# Nanobody variants against BolA

A phenylalanine on a strand of BolA, flanked by acidic residues, marked the centre of the site covered by the starting nanobody. The target was the DNA-binding transcriptional regulator BolA from Acidithiobacillaceae. Every structure and outcome described here was computed, and none was measured in an experiment.

Target sequence: MNQQVLEQLIEDALHPEFLEIKDRSKAHSSHEQSDGGGHYELRIVCHQFEGMAPLARHRLVNAATESVREKIHALAVKAYTPDEFAALNKPRTQRPTISLNTQ

Starting nanobody: QLQLVESGGGLVQAGGSLRLSCTASGSTYYEGWFRQGPGKEREFVASIRVSGGRTYYADSVKGRFTISRDNAKNTLYLQMNSLKSEDTAVYYCAALSSDPDDSGTNHWGKGTRVTVSS

Folding the sequences together gives this model.
Amino acid sequence: MNQQVLEQLIEDALHPEFLEIKDRSKAHSSHEQSDGGGHYELRIVCHQFEGMAPLARHRLVNAATESVREKIHALAVKAYTPDEFAALNKPRTQRPTISLNTQ
Amino acid sequence: QLQLVESGGGLVQAGGSLRLSCTASGSTYYEGWFRQGPGKEREFVASIRVSGGRTYYADSVKGRFTISRDNAKNTLYLQMNSLKSEDTAVYYCAALSSDPDDSGTNHWGKGTRVTVSS
Repeated sequence: MNQQVLEQLIEDALHPEFLEIKDRSKAHSSHEQSDGGGHYELRIVCHQFEGMAPLARHRLVNAATESVREKIHALAVKAYTPDEFAALNKPRTQRPTISLNTQ
Repeated sequence: QLQLVESGGGLVQAGGSLRLSCTASGSTYYEGWFRQGPGKEREFVASIRVSGGRTYYADSVKGRFTISRDNAKNTLYLQMNSLKSEDTAVYYCAALSSDPDDSGTNHWGKGTRVTVSS
């Protein structure tokens, strides 16, 4: 099972406005060769999460990925509505200092 | 590191049209437009999945705005038609990077101002 399969399952079930999947298997693997299973981090932005408590959002994600559950060792999920995602604050409010790593 | 550069903002009369552009410096999976009007919080406008071209729109812009992408130029567009004074805002391009070192953060452009006069 690879990341593309996981992405397609989520796309088909939830139709997210934004989806990020990060395969963290190498960072956690002492059994990299054992079962091909992995550690995934998901950030999912879906309008249909509006009005849902975090547990309900996780249940939708779990249902979407049911067919591959045995191949996933760990799945960390951050689930947002589009407006919650817009409220996440990055660089626009900070001093322009350490952002130039390549200089 | 992923950089996003918007352009195309300006002053336009109500009922008019404007096209915004956003050029990305790297690979992305999802791209979108957000806006922040005077005294308001930033809100979602539209998004597009780079693979397959699936689009979504906020209810307030459906039928008037069209998001699209030129993959060869790595450029995102927002065609805004039938503009209203409520559309006055700074428009921000946003993306999720495909670079593993950038995952977990949202990338935003500096914004382009759209002013709709009556």

Residues are numbered sequentially along each chain, without an antibody numbering scheme. The central phenylalanine was target F18, and in the starting model binder Y30, F34, F44, S47 and L96 surrounded it. To one side, binder R49 paired with target E7 and E11 on a helix. Elsewhere, the binder's CDR3 loop reached target K22 and R43, while its framework met target F85 and A86. Each round made one edit to the working design, meaning the best variant up to that point, and was judged against it.

1. R49D made predicted binding far weaker. Binder R49 had formed salt bridges with target E7 and E11, and with aspartate in its place the nanobody could not be positioned reliably. The edit put a short, negative side chain opposite two glutamates, so it probably turned attraction into repulsion. Arginine was retained.

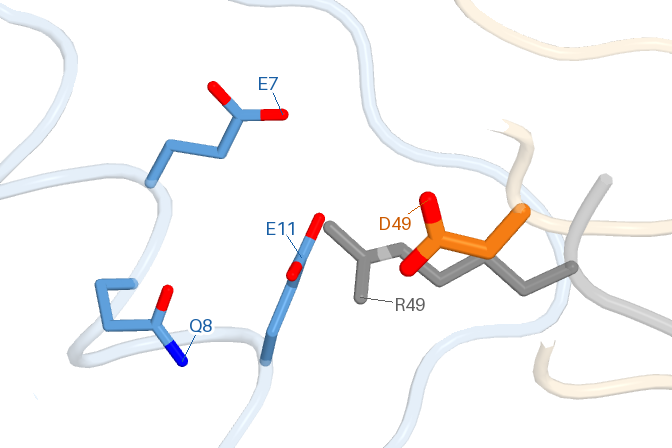
R49D beside target E7, Q8 and E11, with the old side chain in gray, the new one in orange and target residues in blue. Dashes in these pictures mark polar contacts in a single prediction; a bond that most other predictions lack is treated as absent in the text.

2. T105K left computed binding about the same. Binder T105 had only grazed target R43, whereas K105 hydrogen-bonded to it through the binder backbone. Binder N106 also gained contact with target N89, and binder W108 with target F85. None of these additions used the lysine's charged tip, and they brought no net benefit, so the edit was not carried forward.

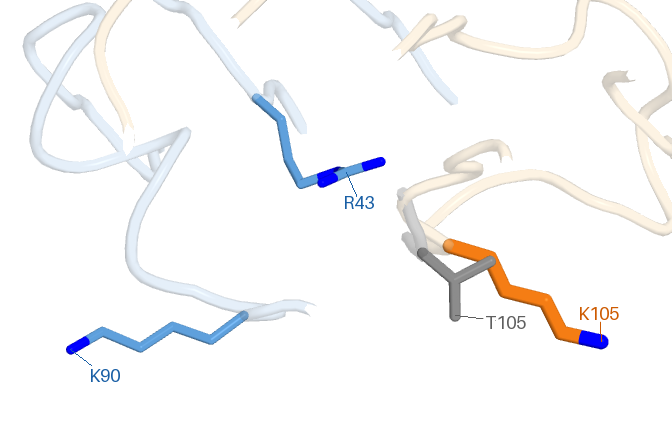
T105K with target R43 and K90.

3. With S47K, the nanobody was expected to be a much weaker binder. Binder S47 had hydrogen-bonded to the backbone of target E17 and rested against target F18, while the lysine variant gave no dependable model of the complex. A positive charge near a glutamate might look attractive, but the serine sat close to the target's main chain, where there was probably too little room for a long side chain. Serine stayed.

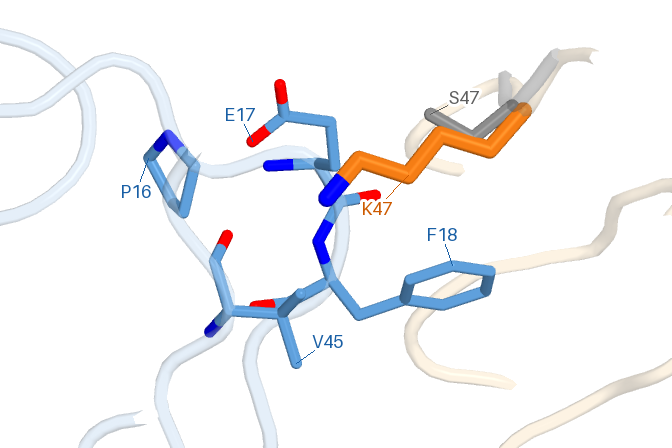
S47K laid onto the earlier design's pose, with target P16, E17, F18 and V45.

4. Y30N had an essentially neutral predicted effect. Binder Y30 had hydrogen-bonded to target E11 and lain along target E17, F18 and L19. The smaller asparagine kept the F18 contact and bonded to the backbone of L19. Binder Y56 picked up a hydrogen bond to target E11, while binder R49 lost its salt bridge to target E7 and its packing against E11. The new bonds apparently offset the losses, and the working design kept tyrosine.

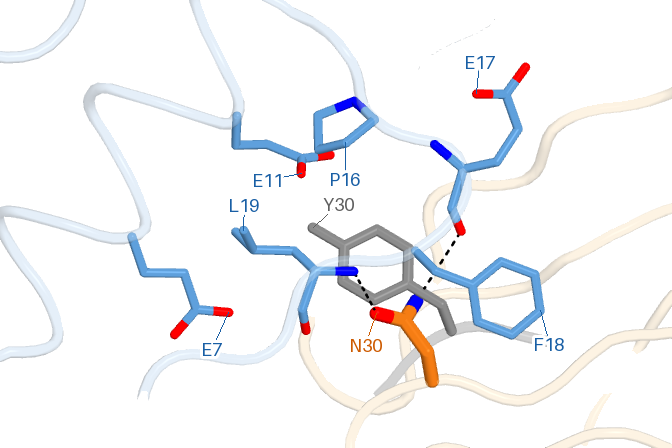
Y30N with target E7, E11 and the stretch from P16 to L19.

5. Computed binding fell sharply with T105W. Binder T105 had made only marginal contact with target R43, yet the tryptophan variant had no trustworthy placement on the target. Losing so slight a contact would hardly explain that. Since the flexible lysine had been tolerated here, the broad, rigid ring may have crowded the interface or disturbed the CDR3 loop. The edit was dropped.

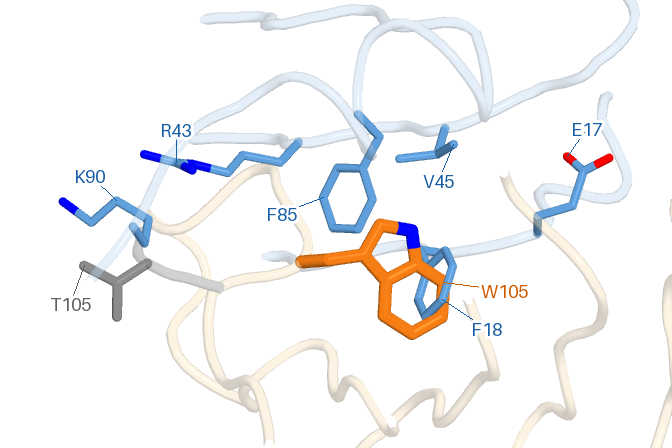
T105W laid onto the earlier design's pose, with target residues including F18, R43, V45 and F85.

6. The modelled interface improved with Y56F. Before and after the edit, the binder's ring lay against target H15, P16 and E17, where a loop leads into the central strand, so the contacts did not explain the gain. One possibility is that the tyrosine hydroxyl, which made no hydrogen bond to the target in the working design, was costly to shield from water. F56 joined the working design.

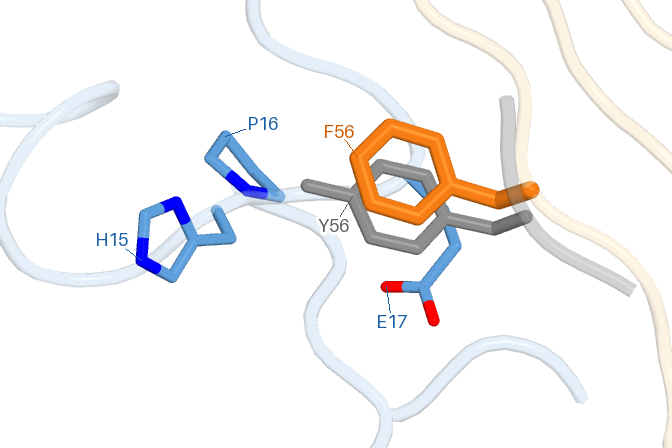
Y56F with target H15, P16 and E17.

7. Y30H weakened predicted binding. The histidine preserved the tyrosine's hydrogen bond to target E11 and its contacts with target E17, F18 and L19. It also reached target P16 and bonded to the backbone of E17, although across the interface binder W108 lost contact with target A86. The local contacts did not account for the decline, and smaller size alone could not either, because asparagine had been tolerated. Y30 remained.

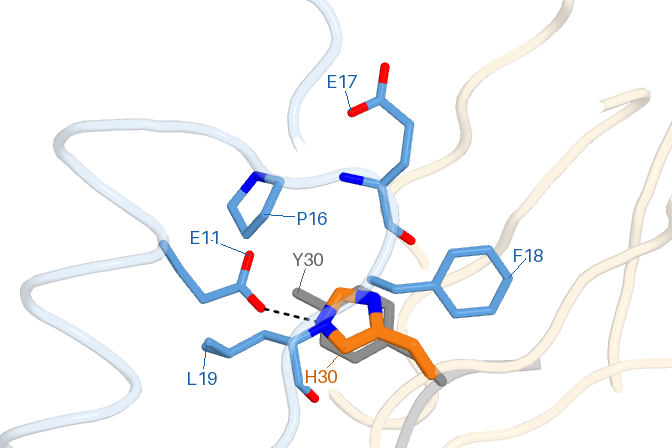
Y30H with target E11, P16, E17, F18 and L19.

8. L96W caused the modelled interface to deteriorate severely. In the working design, binder L96 sat at the base of CDR3 against target F18, L19, E20 and F85. Tryptophan kept those neighbours and extended to target R43 and V45. Contacts also appeared elsewhere, including a salt bridge from binder R54 to target E11, but binder F44 came away from target F18. The large ring probably overfilled the core and upset the packing around F18, which the added contacts could not repay. Leucine was kept.

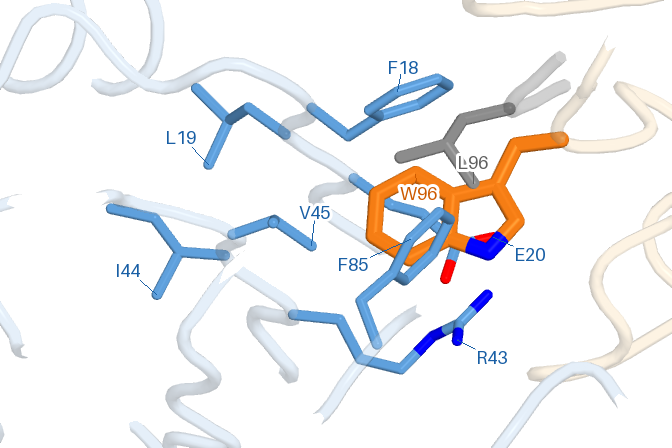
L96W with target residues including F18, E20, R43, V45 and F85.

9. The predicted effect of R49H was negative. Histidine still reached target E7 and E11, but hydrogen bonds replaced the arginine's salt bridges, and a new bridge from binder R54 to E11 did not make up the difference. Histidine is mostly uncharged at neutral pH. Taken with round 1, this suggested that the acidic patch preferred a positive partner, did less well with a neutral one and did worst with a negative one. The working design was unchanged.

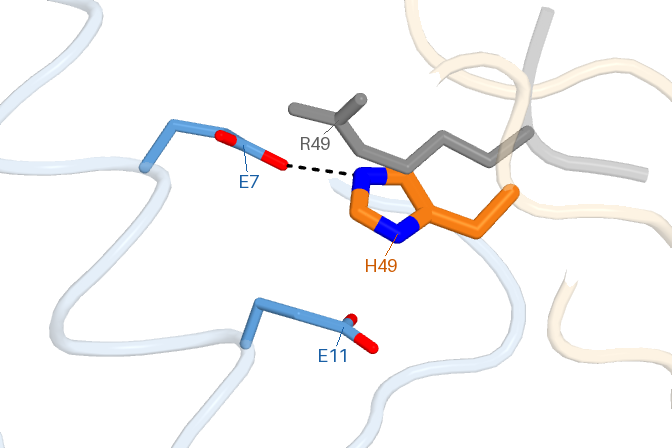
R49H with target E7 and E11.

10. Computed binding went down with T105N. In the current working design, the backbone of binder T105 hydrogen-bonded to target R43. Asparagine lost that bond and only brushed target R43 and N89, although binder R54 again gained a salt bridge to target E11. Threonine and lysine could both support the backbone bond, so this side chain may have mattered mainly through its effect on loop shape. Threonine stayed in place.

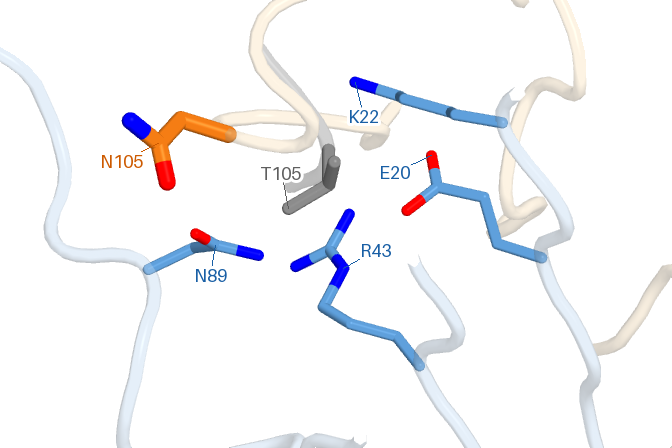
T105N with target E20, K22, R43 and N89.

11. Y29T gave a nanobody expected to be a stronger binder. Binder Y29, in CDR1, had made glancing contact with target Q3, E7 and L19, and threonine kept only a light touch on L19. The gains lay elsewhere: binder R54 formed a salt bridge with target E11, and the backbone of binder G104 bonded to target E20. Removing a bulky, little-used ring may have let the nanobody settle better. The R54 bridge had also appeared in rejected variants, so it was no guarantee of improvement. T29 was carried forward with F56.

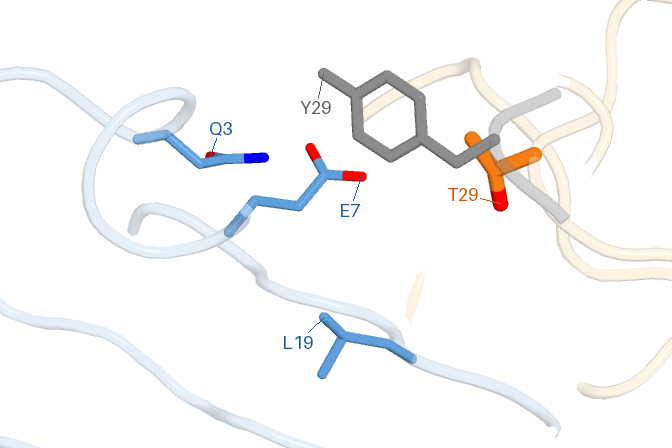
Y29T with target Q3, E7 and L19.

12. R49D, applied to the updated working design, again made predicted binding much weaker. The salt bridges from binder R49 to target E7 and E11 were removed, and no reliable arrangement of the complex emerged. The two accepted edits did not rescue the charge reversal, which was consistent with repulsion from the acidic helix. R49 was kept.

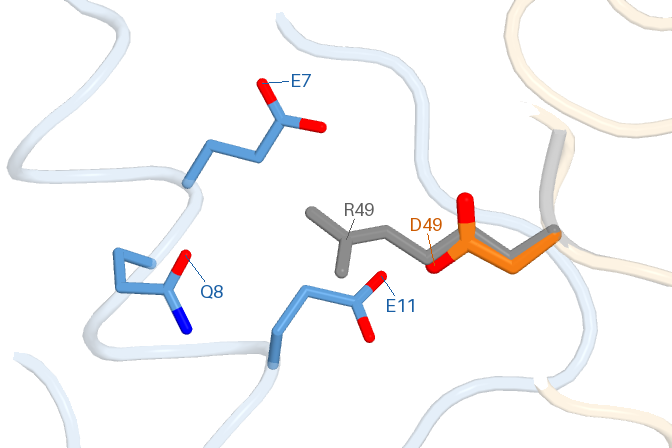
R49D laid onto the earlier design's pose, with target E7, Q8 and E11.

13. Y30H was also repeated, and its predicted effect was strongly negative. Binder Y30 had still been bonded to target E11 and in contact with target E17, F18 and L19, but this time the histidine variant could not be placed with any certainty. The only sequence difference from round 7 was the adjacent binder T29, suggesting that the loop tolerated histidine even less once the neighbouring tyrosine was gone. The edit was set aside.

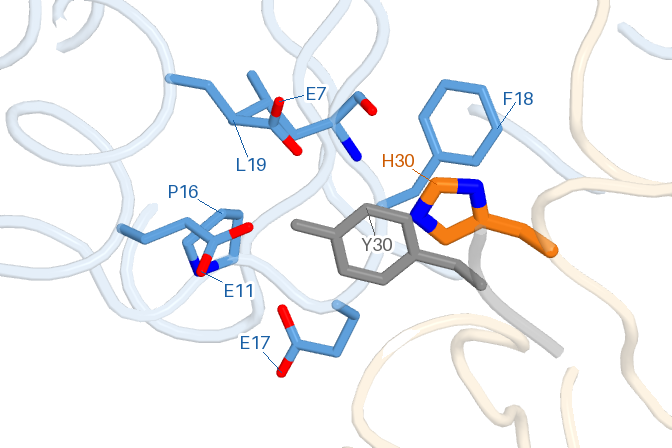
Y30H with target E7, E11 and P16 through L19.

14. With N106L, the modelled interface deteriorated. Binder N106 had hydrogen-bonded to target R43 and N89 while lying against target F85 and N89. Leucine touched target F18 and F85, but its side chain could form no hydrogen bonds. Binder F34 also lost contact with F85, and binder G104 lost its backbone bond to target E20. The polar bonds appeared to be worth more here than extra hydrophobic contact, and asparagine was retained.

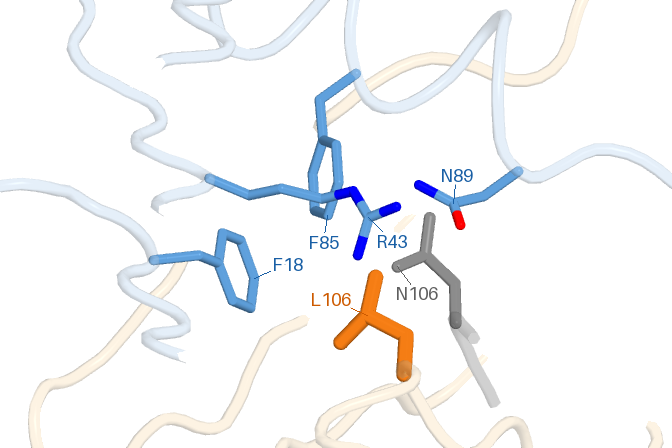
N106L with target F18, R43, F85 and N89.

15. E31Y sent computed binding down steeply. Both glutamate and tyrosine at this binder position made only faint contact with target F18. Elsewhere, backbone hydrogen bonds from binder F44 to target D83 and from binder G104 to target E20 disappeared. The backbones of binder G104 and T105 bonded to target R43, and binder W108 met target F85. The ring may have shifted how the nanobody sat, but these exchanges did not explain the size of the loss. E31 stayed.

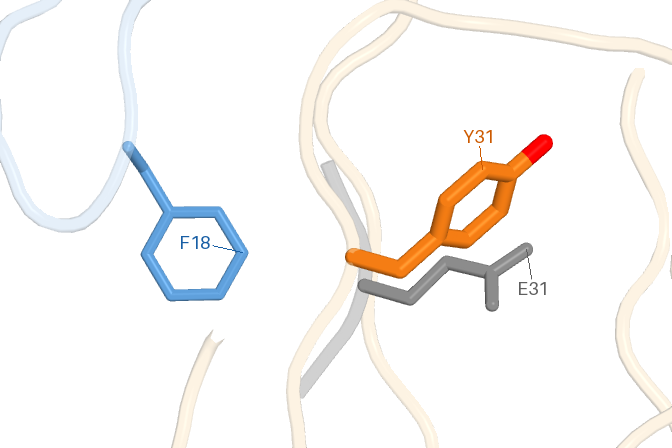
E31Y with target F18.

16. Predicted binding was stronger with S103F. Binder S103, in CDR3, had touched target E20 and K22 and hydrogen-bonded to the latter. Phenylalanine gave up that bond but spread across two target strands, meeting E20, I21 and K22 on one and E41, L42 and R43 on the other. Binder S47 lost a contact with target E17. Glutamate, lysine and arginine have hydrocarbon stems beneath their charged tips, and these probably offered the ring a broad surface that serine was too small to cover. F103 entered the working design.

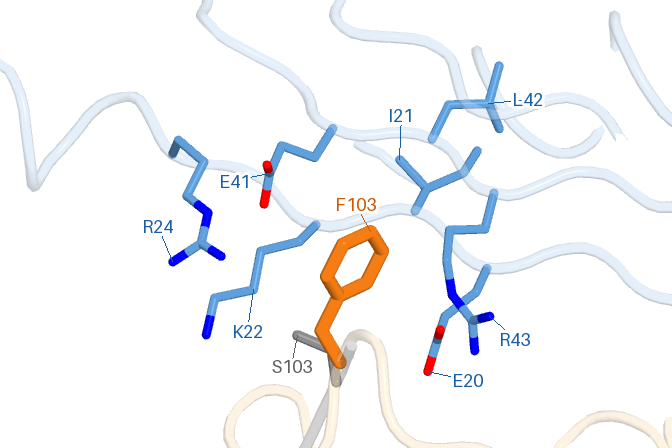
S103F with target E20, I21, K22, R24, E41, L42 and R43.

The best design overall carried Y29T, Y56F and S103F. It was expected to be a far stronger binder than the starting nanobody, and its interface was predicted with confidence.

Final nanobody: QLQLVESGGGLVQAGGSLRLSCTASGSTTYEGWFRQGPGKEREFVASIRVSGGRTFYADSVKGRFTISRDNAKNTLYLQMNSLKSEDTAVYYCAALSSDPDDFGTNHWGKGTRVTVSS

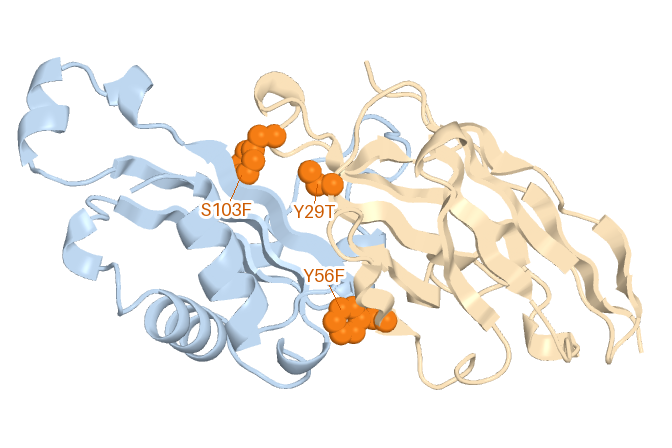
The whole final complex, with the target in pale blue, the binder in pale orange and the side chains from Y29T, Y56F and S103F as orange spheres.

The predictions favored a positive charge opposite the target's acidic helix. Binder R49 bridged target E7 and E11, with binder R54 also reaching E11 in the final model. Around target F18 and F85, they favored a close fit: a small serine at binder position 47 and a medium-sized leucine at 96, alongside binder F34 and F44, which were never varied. Phenylalanine was preferred at binder position 56, against target H15 to E17, and at 103, across the two strands. Binder position 30 suited tyrosine, with asparagine about equal in the starting background. At the margins, the models preferred threonine at binder positions 29 and 105, and a hydrogen-bonding asparagine at 106, near target R43 and N89.

The changes to avoid, on these predictions, were removing or reversing the charge at binder position 49, adding bulk at 31, 47 or 96, and placing histidine at 30, tryptophan or asparagine at 105, or leucine at 106. Extra contacts alone were a poor guide. The models favored added bulk where it could spread over the target's strands and leave the packing around target F18 intact.